Interviewer: This site on Replication factor A protein 3, from the Elliptochloris clade, mixes aromatic and aliphatic side chains with charged ones. A binder has to cover the greasy patches without stranding a charge away from water or a partner. The starting point is a helical minibinder of 68 residues.

The target sequence is: MALSTPDPRVNFSLLERFVGQRVCLVGRVEDTASNFATVLAADGGKVKVKLSRPADFDSSFVEFIGTVDAPNQITEIDRTSFGNTFELSTYNELCKLSCGEHGVIFA

The starting binder is: WLSRYYRRIRRLIRRMRRRFKRDPESVQRQYEVYKEVYDKLEEARDSGDEDYFEEIFDILEEALEELQ

Predicted starting complex, target first:
Amino acid sequence: MALSTPDPRVNFSLLERFVGQRVCLVGRVEDTASNFATVLAADGGKVKVKLSRPADFDSSFVEFIGTVDAPNQITEIDRTSFGNTFELSTYNELCKLSCGEHGVIFA
Amino acid sequence: WLSRYYRRIRRLIRRMRRRFKRDPESVQRQYEVYKEVYDKLEEARDSGDEDYFEEIFDILEEALEELQ
């Protein structure tokens, strides 16, 4: 744990930078199937999440830890419920600060 | 000399990130800290005034104490 780097927080447009890496994505679950969920990211892109557990979501907003498979897909490692009233616009601003002009500092 | 300041800021931010919980309130607080630090970095760049870095260190040290 002390040796691990914290997972970067991402929106949809950032996923392509992290293919093959573990990321932290917060979004709104909009559709589910047995193996996949469609998650609306903070910048409006839709992320296909390959689920590691049943699609039994108890809130609309969920934080996923996952590995990026492709620019539009992650494979879930873990999830945390974020309730039904989370502000994605705030999360998107956090992503932009983390990956913007001073991104090396915030990453 | 800027690289020394940036390295210290980055270390403090990484320590802070390890202390945040996985919940929506922690995301909100992380945003608030990042925004304040970002604004101070812009002020430092625009003015050339190194005193802004001391303000950034104070912001981050206070956030770290808060997250203990």

How do they fit together?

Designer: The binder's first helix lies against target Pro6 and Ile105, its connecting loop reaches target Glu63 and Asp78, and its second helix runs across target Phe82, Phe86, Leu94, Leu97 and Phe106. All structures and binding outcomes here are computed, and none comes from measurement.

Interviewer: The first round makes the binder substitution Gln28Met, in the second helix. What happens?

Designer: Predicted binding is essentially unchanged. Glutamine only grazes target Thr90, while methionine rests against target Phe86, Glu87 and Thr90. The added contact brings no evident benefit, so the starting design remains the baseline, the best design so far.

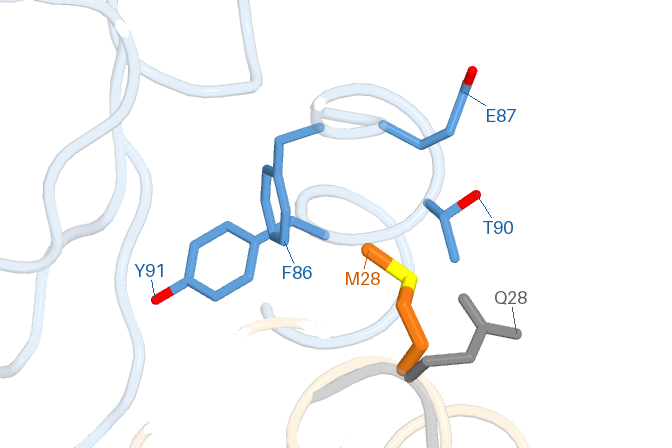
Gln28Met is shown with the old side chain in gray, the new in orange, and target Phe86, Glu87, Thr90 and Tyr91 in blue. In every panel, a dashed line is a polar contact in that particular model; a bond that most other predictions lack is treated as absent in the text.

Interviewer: What about Asp23Glu, in the loop?

Designer: It is predicted to stabilize the complex, and it enters the baseline. The contacts don't explain why: both acids merely brush target Phe82, and binder Tyr34 even loses its hydrogen bond to the backbone of target Phe106.

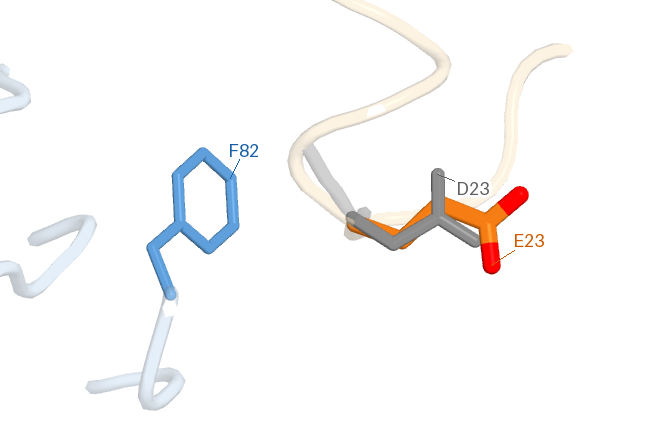
Asp23Glu is shown beside target Phe82.

Interviewer: How do Arg14Met, Arg18Leu and Glu42Asp fare together?

Designer: They are predicted to diminish binding and are dropped. In the first helix, Met14 settles against target Pro6, and Leu18 keeps arginine's contact there. In the second, Asp42 still hydrogen-bonds to target His102 near the like charge of target Glu101. Binder Leu41 loses contact with target Ile105, but no single substitution can be blamed.

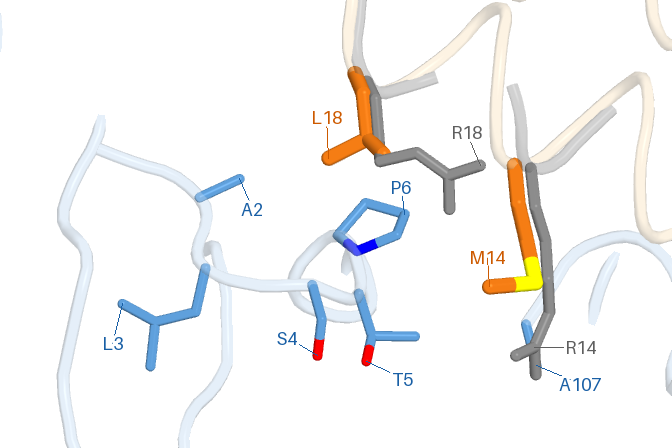
Arg18Leu and Arg14Met appear with target Leu3, Ser4, Thr5, Pro6 and Ala107.

Interviewer: And Ile9Leu, in the first helix?

Designer: Predicted binding holds level, so the baseline stays. Either isomer lies against target Ile105, and binder Tyr6 gains contact with target Val104. The position seems tolerant of where an aliphatic side chain branches.

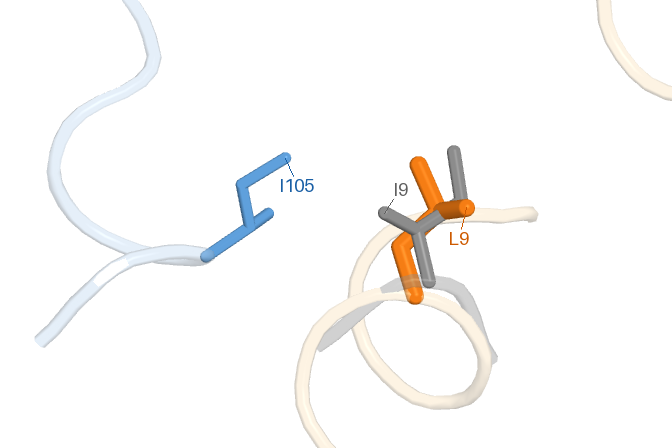
Ile9Leu is shown next to target Ile105.

Interviewer: What does Lys35Tyr do in the second helix?

Designer: It is predicted to destabilize the complex severely and is discarded. Lysine lies along target Leu97, whereas tyrosine finds no lasting contact and the binder adopts a different pose. A flexible chain with a charged tip may suit this spot better than a rigid ring.

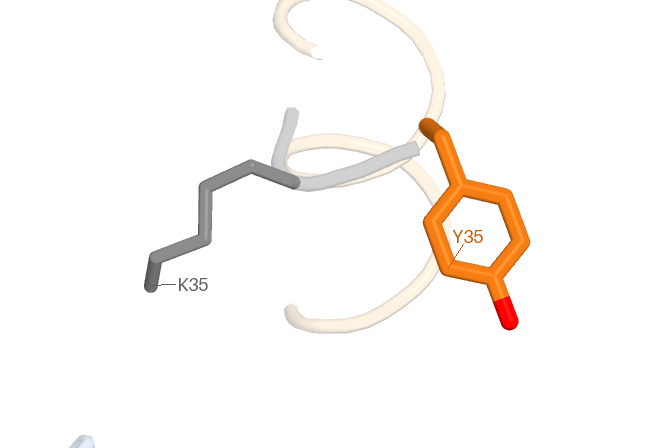
Lys35Tyr is shown with the old binder laid onto the new pose and no target residue near enough to draw.

Interviewer: Along the same helix, what about Val37Pro?

Designer: This is predicted to diminish binding sharply, so valine stays. Proline still meets target Phe106, and binder Tyr38 gains a hydrogen bond to the backbone of target Glu101. However, binder Arg17 loses its bonds to the backbone of target Asp7 and Phe106, and binder Arg18 leaves target Pro6. Proline lacks the amide hydrogen a helix relies on, so a distortion may spread across the interface.

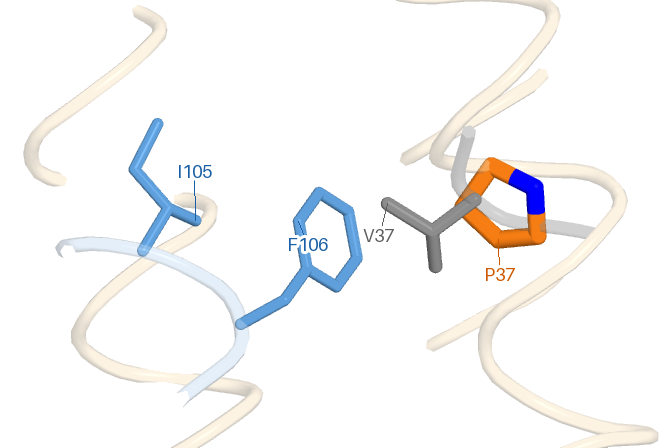
Val37Pro appears with target Ile105 and Phe106.

Interviewer: The next round combines Arg17His, Arg22Asn and Tyr38Val. What is the result?

Designer: The set is predicted to destabilize the complex greatly and is not kept. In the baseline, Arg17 hydrogen-bonds to the target backbone, loop residue Arg22 forms a salt bridge with target Asp78, and Tyr38 covers target Leu97, His102 and Phe106. None of the shorter replacements holds a consistent contact, and the pose changes. Lost reach is a plausible cause, though the individual effects can't be separated.

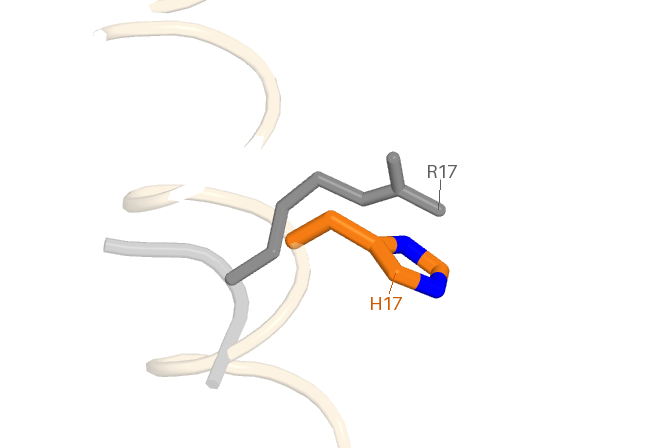
Arg17His is shown with the old binder overlaid on the new pose and no target residue within drawing range.

Interviewer: What about Arg22Pro, Val27Ile and Tyr31Leu?

Designer: They are predicted to diminish binding, and the baseline stands. Pro22 gives up the salt bridge to target Asp78, and Leu31 falls short of target Leu97, which tyrosine reaches. Binder Gln30 also loses its hydrogen bond to target Arg9. These losses may outweigh the gains, which include Ile27 reaching target Arg9 and Leu94 and binder Lys35 pairing with target Glu93.

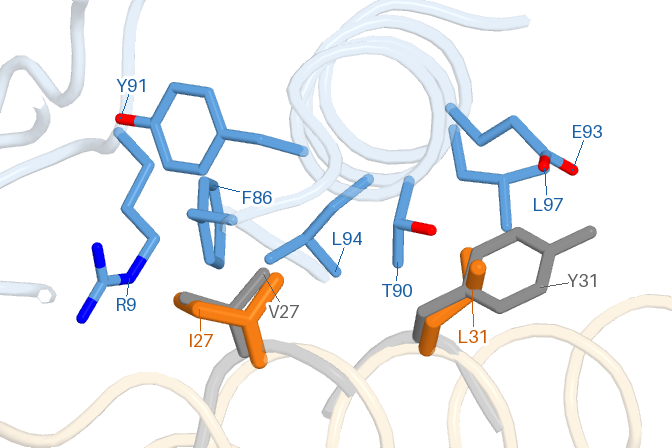
Val27Ile and Tyr31Leu are shown among target Arg9, Phe86, Tyr91, Leu94 and Leu97.

Interviewer: And Tyr6Thr, Glu23Gln and Tyr34Ile?

Designer: That combination is predicted to destabilize the complex badly and is set aside. It removes the Tyr6 ring from target His102 and Ile105, the Tyr34 ring from target Leu94 and Phe106, and a charge from the loop. The variant can't be placed reliably, so its new contacts are unknown.

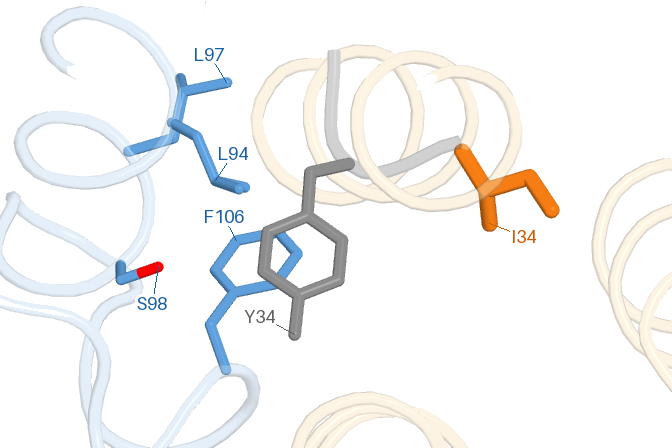
Tyr34Ile is shown with the variant laid onto the earlier design's pose, near target Leu94, Leu97, Ser98 and Phe106.

Interviewer: Val27Ile returns, now with Lys35Arg and Tyr38Ser. How does that go?

Designer: Together they are predicted to boost binding, and all join the baseline. Ile27 keeps valine's contacts with target Phe86 and Tyr91 and adds target Arg9, Phe82 and Leu94. Arg35 and Ser38 only skim surfaces their predecessors cover. Binder Tyr34 gains target Leu97, while binder Gln30 and Glu42 lose hydrogen bonds. Better filling of the aromatic patch could explain the gain, but Ile27 is never tested alone.

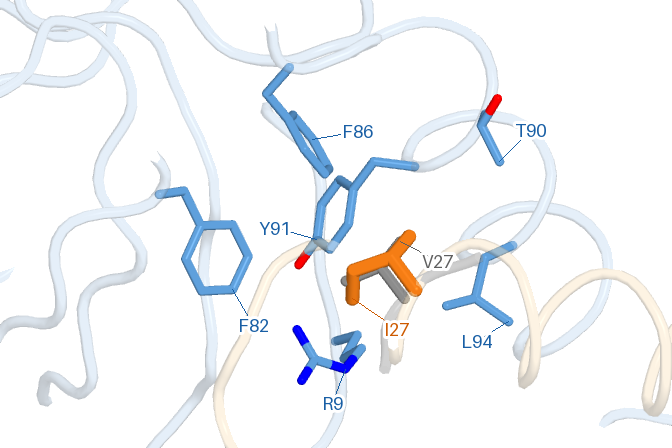
Val27Ile appears among target Arg9, Phe82, Phe86, Tyr91 and Leu94.

Interviewer: What follows from Arg10Gln, Gln30Glu and Tyr34His?

Designer: This round is predicted to stabilize the complex and becomes the baseline. Gln10 preserves arginine's hydrogen bond to the backbone of target Val104. In the second helix, Glu30 stays against target Leu94 and adds a salt bridge to target Arg9, while His34 retains target Leu94 and Phe106. Binder Arg18 gains a bond to the target backbone as binder Arg17 loses some and sits near target Arg9. The new charge pair is an appealing explanation, though it isn't isolated.

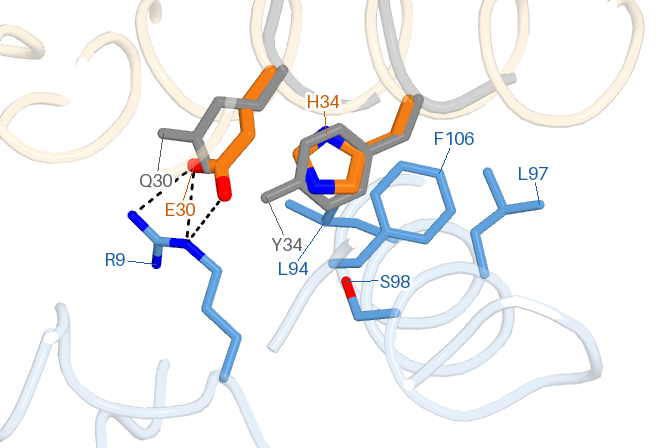
Tyr34His and Gln30Glu are shown with target Arg9, Leu94, Leu97 and Phe106.

Interviewer: Then come Glu30Phe, Tyr31Lys and His34Phe. What happens?

Designer: They are predicted to diminish binding drastically and are dropped. Phe30 cannot form the salt bridge to target Arg9, Lys31 replaces a ring spanning target Thr90, Glu93, Leu94 and Leu97, and Phe34 lacks histidine's polar atoms. Any of these might matter, but no trustworthy arrangement emerges to inspect.

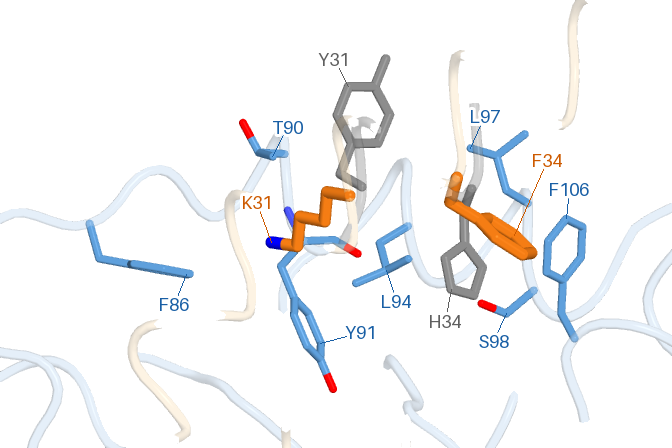
Tyr31Lys and His34Phe are shown with the variant overlaid on the earlier design's pose, near target Thr90, Leu94, Leu97 and Phe106.

Interviewer: How about Tyr6Phe, Ile9Val and Glu23Asp?

Designer: The trio is predicted to destabilize the complex, so it isn't carried forward. Phe6 and Val9 both stay on target Ile105, and Asp23 still grazes target Phe82, but binder Arg22 loses target Ile65. Undoing the favorable Asp23Glu substitution may contribute.

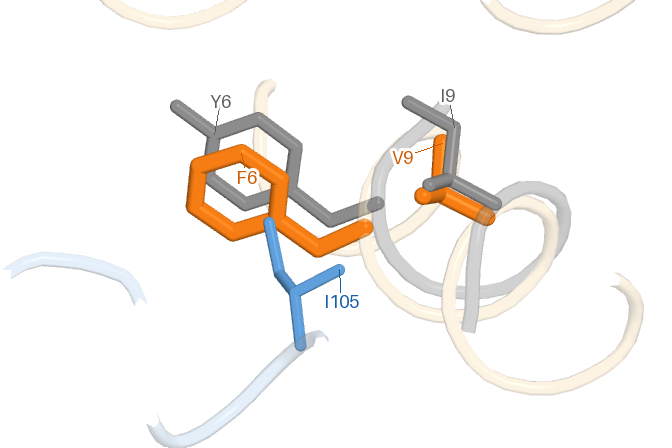
Tyr6Phe and Ile9Val appear beside target Ile105.

Interviewer: And Pro24Ala, Gln28Asp and Leu41Val, all in the second helix?

Designer: They leave predicted binding about where it is, and the baseline holds. Ala24 keeps proline's contacts with target Phe82 and Phe86, and Asp28 remains at the fringe of target Thr90. Val41 retains target His102 but loses target Ile105. This much trimming appears tolerable.

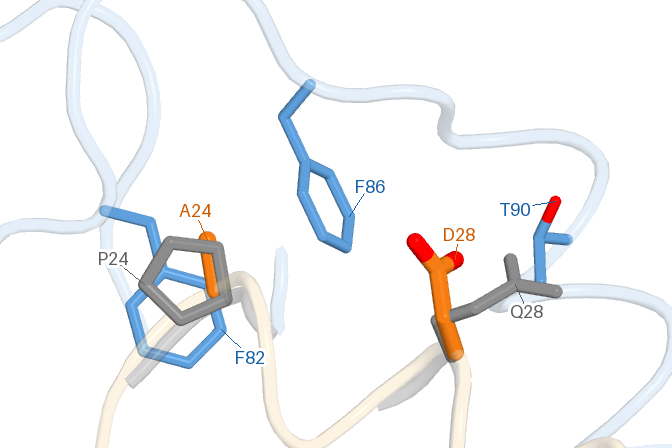
Pro24Ala and Gln28Asp are shown with target Phe82, Phe86 and Thr90.

Interviewer: What do Glu23Asp, Pro24Leu and Arg35Tyr give?

Designer: They are predicted to diminish binding steeply, and none is kept. Asp23 stays marginal, Leu24 holds target Phe86 but loses target Phe82, and Tyr35 hardly reaches target Leu97, where arginine rests. Binder Arg14 and Arg18 lose hydrogen bonds to the target backbone. Asp23 and Tyr35 each compare poorly in single substitutions, so the leucine need not be responsible.

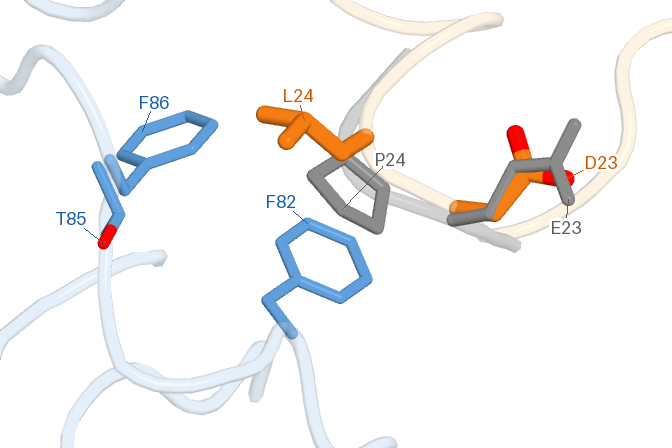
Pro24Leu and Glu23Asp appear near target Phe82, Thr85 and Phe86.

Interviewer: What about Tyr6Glu alone, early in the first helix?

Designer: It is predicted to boost binding and joins the baseline. Glutamate lies against target Ile105 as tyrosine does, so a ring is evidently unnecessary here. No new salt bridge appears, and the contacts leave the gain unexplained.

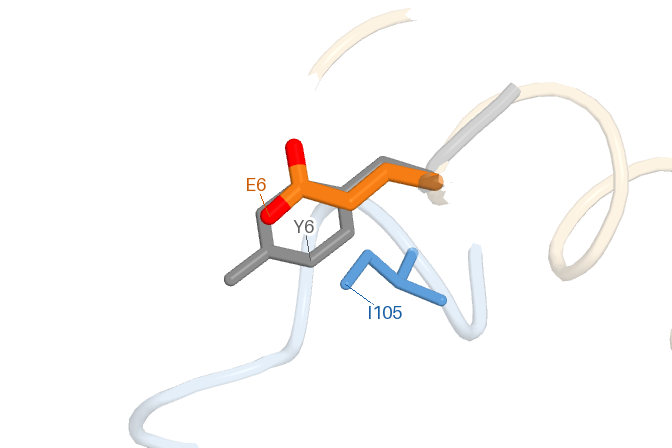
Tyr6Glu is shown beside target Ile105.

Interviewer: How do Glu6Arg, Glu30Asp and Val37Ala compare?

Designer: They are predicted to destabilize the complex and are discarded. Arg6 reverses the charge and makes only glancing contact with target Val104 and Ile105. Asp30 keeps the salt bridge to target Arg9 but no longer lies along that side chain, and Ala37 still meets target Phe106. Binder Arg14 loses its bond to the backbone of target Ala107. A looser overall fit may be the cause.

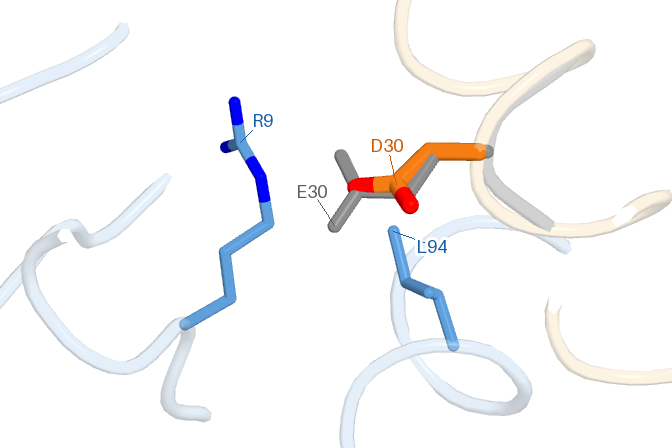
Glu30Asp appears with target Arg9 and Leu94.

Interviewer: What does Ile13Asn do in the first helix?

Designer: The predicted effect is neutral, so isoleucine stays. Asparagine exchanges a nonpolar contact with target Phe106 for a hydrogen bond to its backbone. Binder His34 gains a bond to target Ser98, while binder Glu30 fits less closely against target Arg9. The polar gains may roughly repay the lost packing.

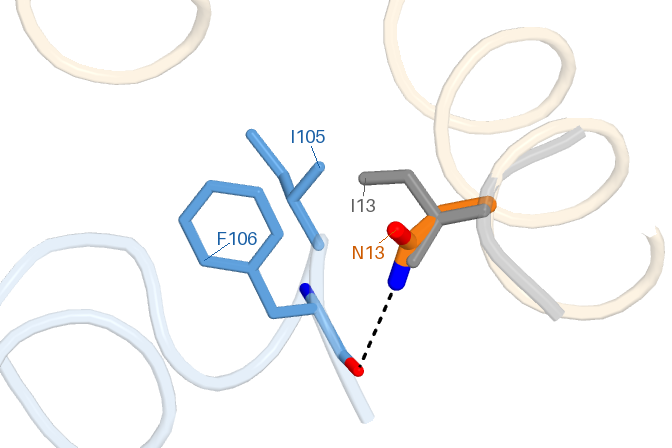
Ile13Asn is shown with target Ile105 and Phe106.

Interviewer: And Gln10Arg, Ile27His and Arg45Glu?

Designer: These are predicted to diminish binding heavily, leaving the baseline in place. There is no dependable pose, so I can only infer from the old contacts. Arg10 restores the starting residue, His27 would bring a polar ring to target Phe82, Phe86 and Tyr91, and Glu45 would turn the second helix's salt bridge with target Glu101 into repulsion.

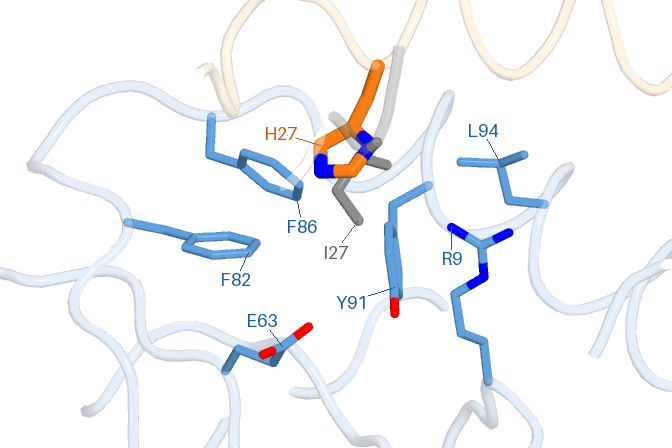
Ile27His is shown with target Arg9, Phe82, Phe86, Tyr91 and Leu94.

Interviewer: Which design comes out best overall?

Designer: The one carrying Tyr6Glu, Arg10Gln, Asp23Glu, Val27Ile, Gln30Glu, Tyr34His, Lys35Arg and Tyr38Ser. Together these are predicted to boost binding greatly over the start, and the interface is modelled with confidence.

Its sequence is: WLSRYERRIQRLIRRMRRRFKREPESIQREYEVHREVSDKLEEARDSGDEDYFEEIFDILEEALEELQ

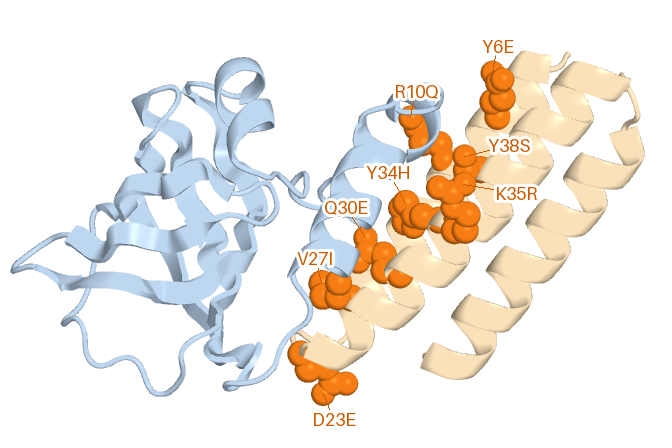
The whole final complex is shown with the target in pale blue, the binder in pale orange, and side chains that differ from the start as orange spheres.

Interviewer: So what does this target want from a binder?

Designer: The predictions favor a largely nonpolar core along the second helix: Ile27 against target Phe82, Phe86 and Tyr91, Tyr31 across target Leu94 and Leu97, and His34 and Val37 on target Phe106. In the first helix, position 9 takes either isoleucine or leucine against target Ile105, and position 13 accepts either packing or hydrogen bonding.

Around that core, they favor complementary charges: Arg22 with target Glu63 and Asp78, Glu30 with target Arg9, and Arg45 with target Glu101. Binder Gln10, Arg14, Arg17 and Arg18 supply long hydrogen-bond donors to the target backbone. Much of this rests on grouped substitutions. The cleanest preferences, glutamate over tyrosine at binder position 6 and over aspartate at 23, have no clear explanation in the contacts.

The predictions argue most directly against proline at binder position 37 and tyrosine at 35, where lysine or arginine fits. Less directly, they disfavor shortening Arg17 or Arg22, replacing Tyr31, putting histidine at 27, or giving up the salt bridges.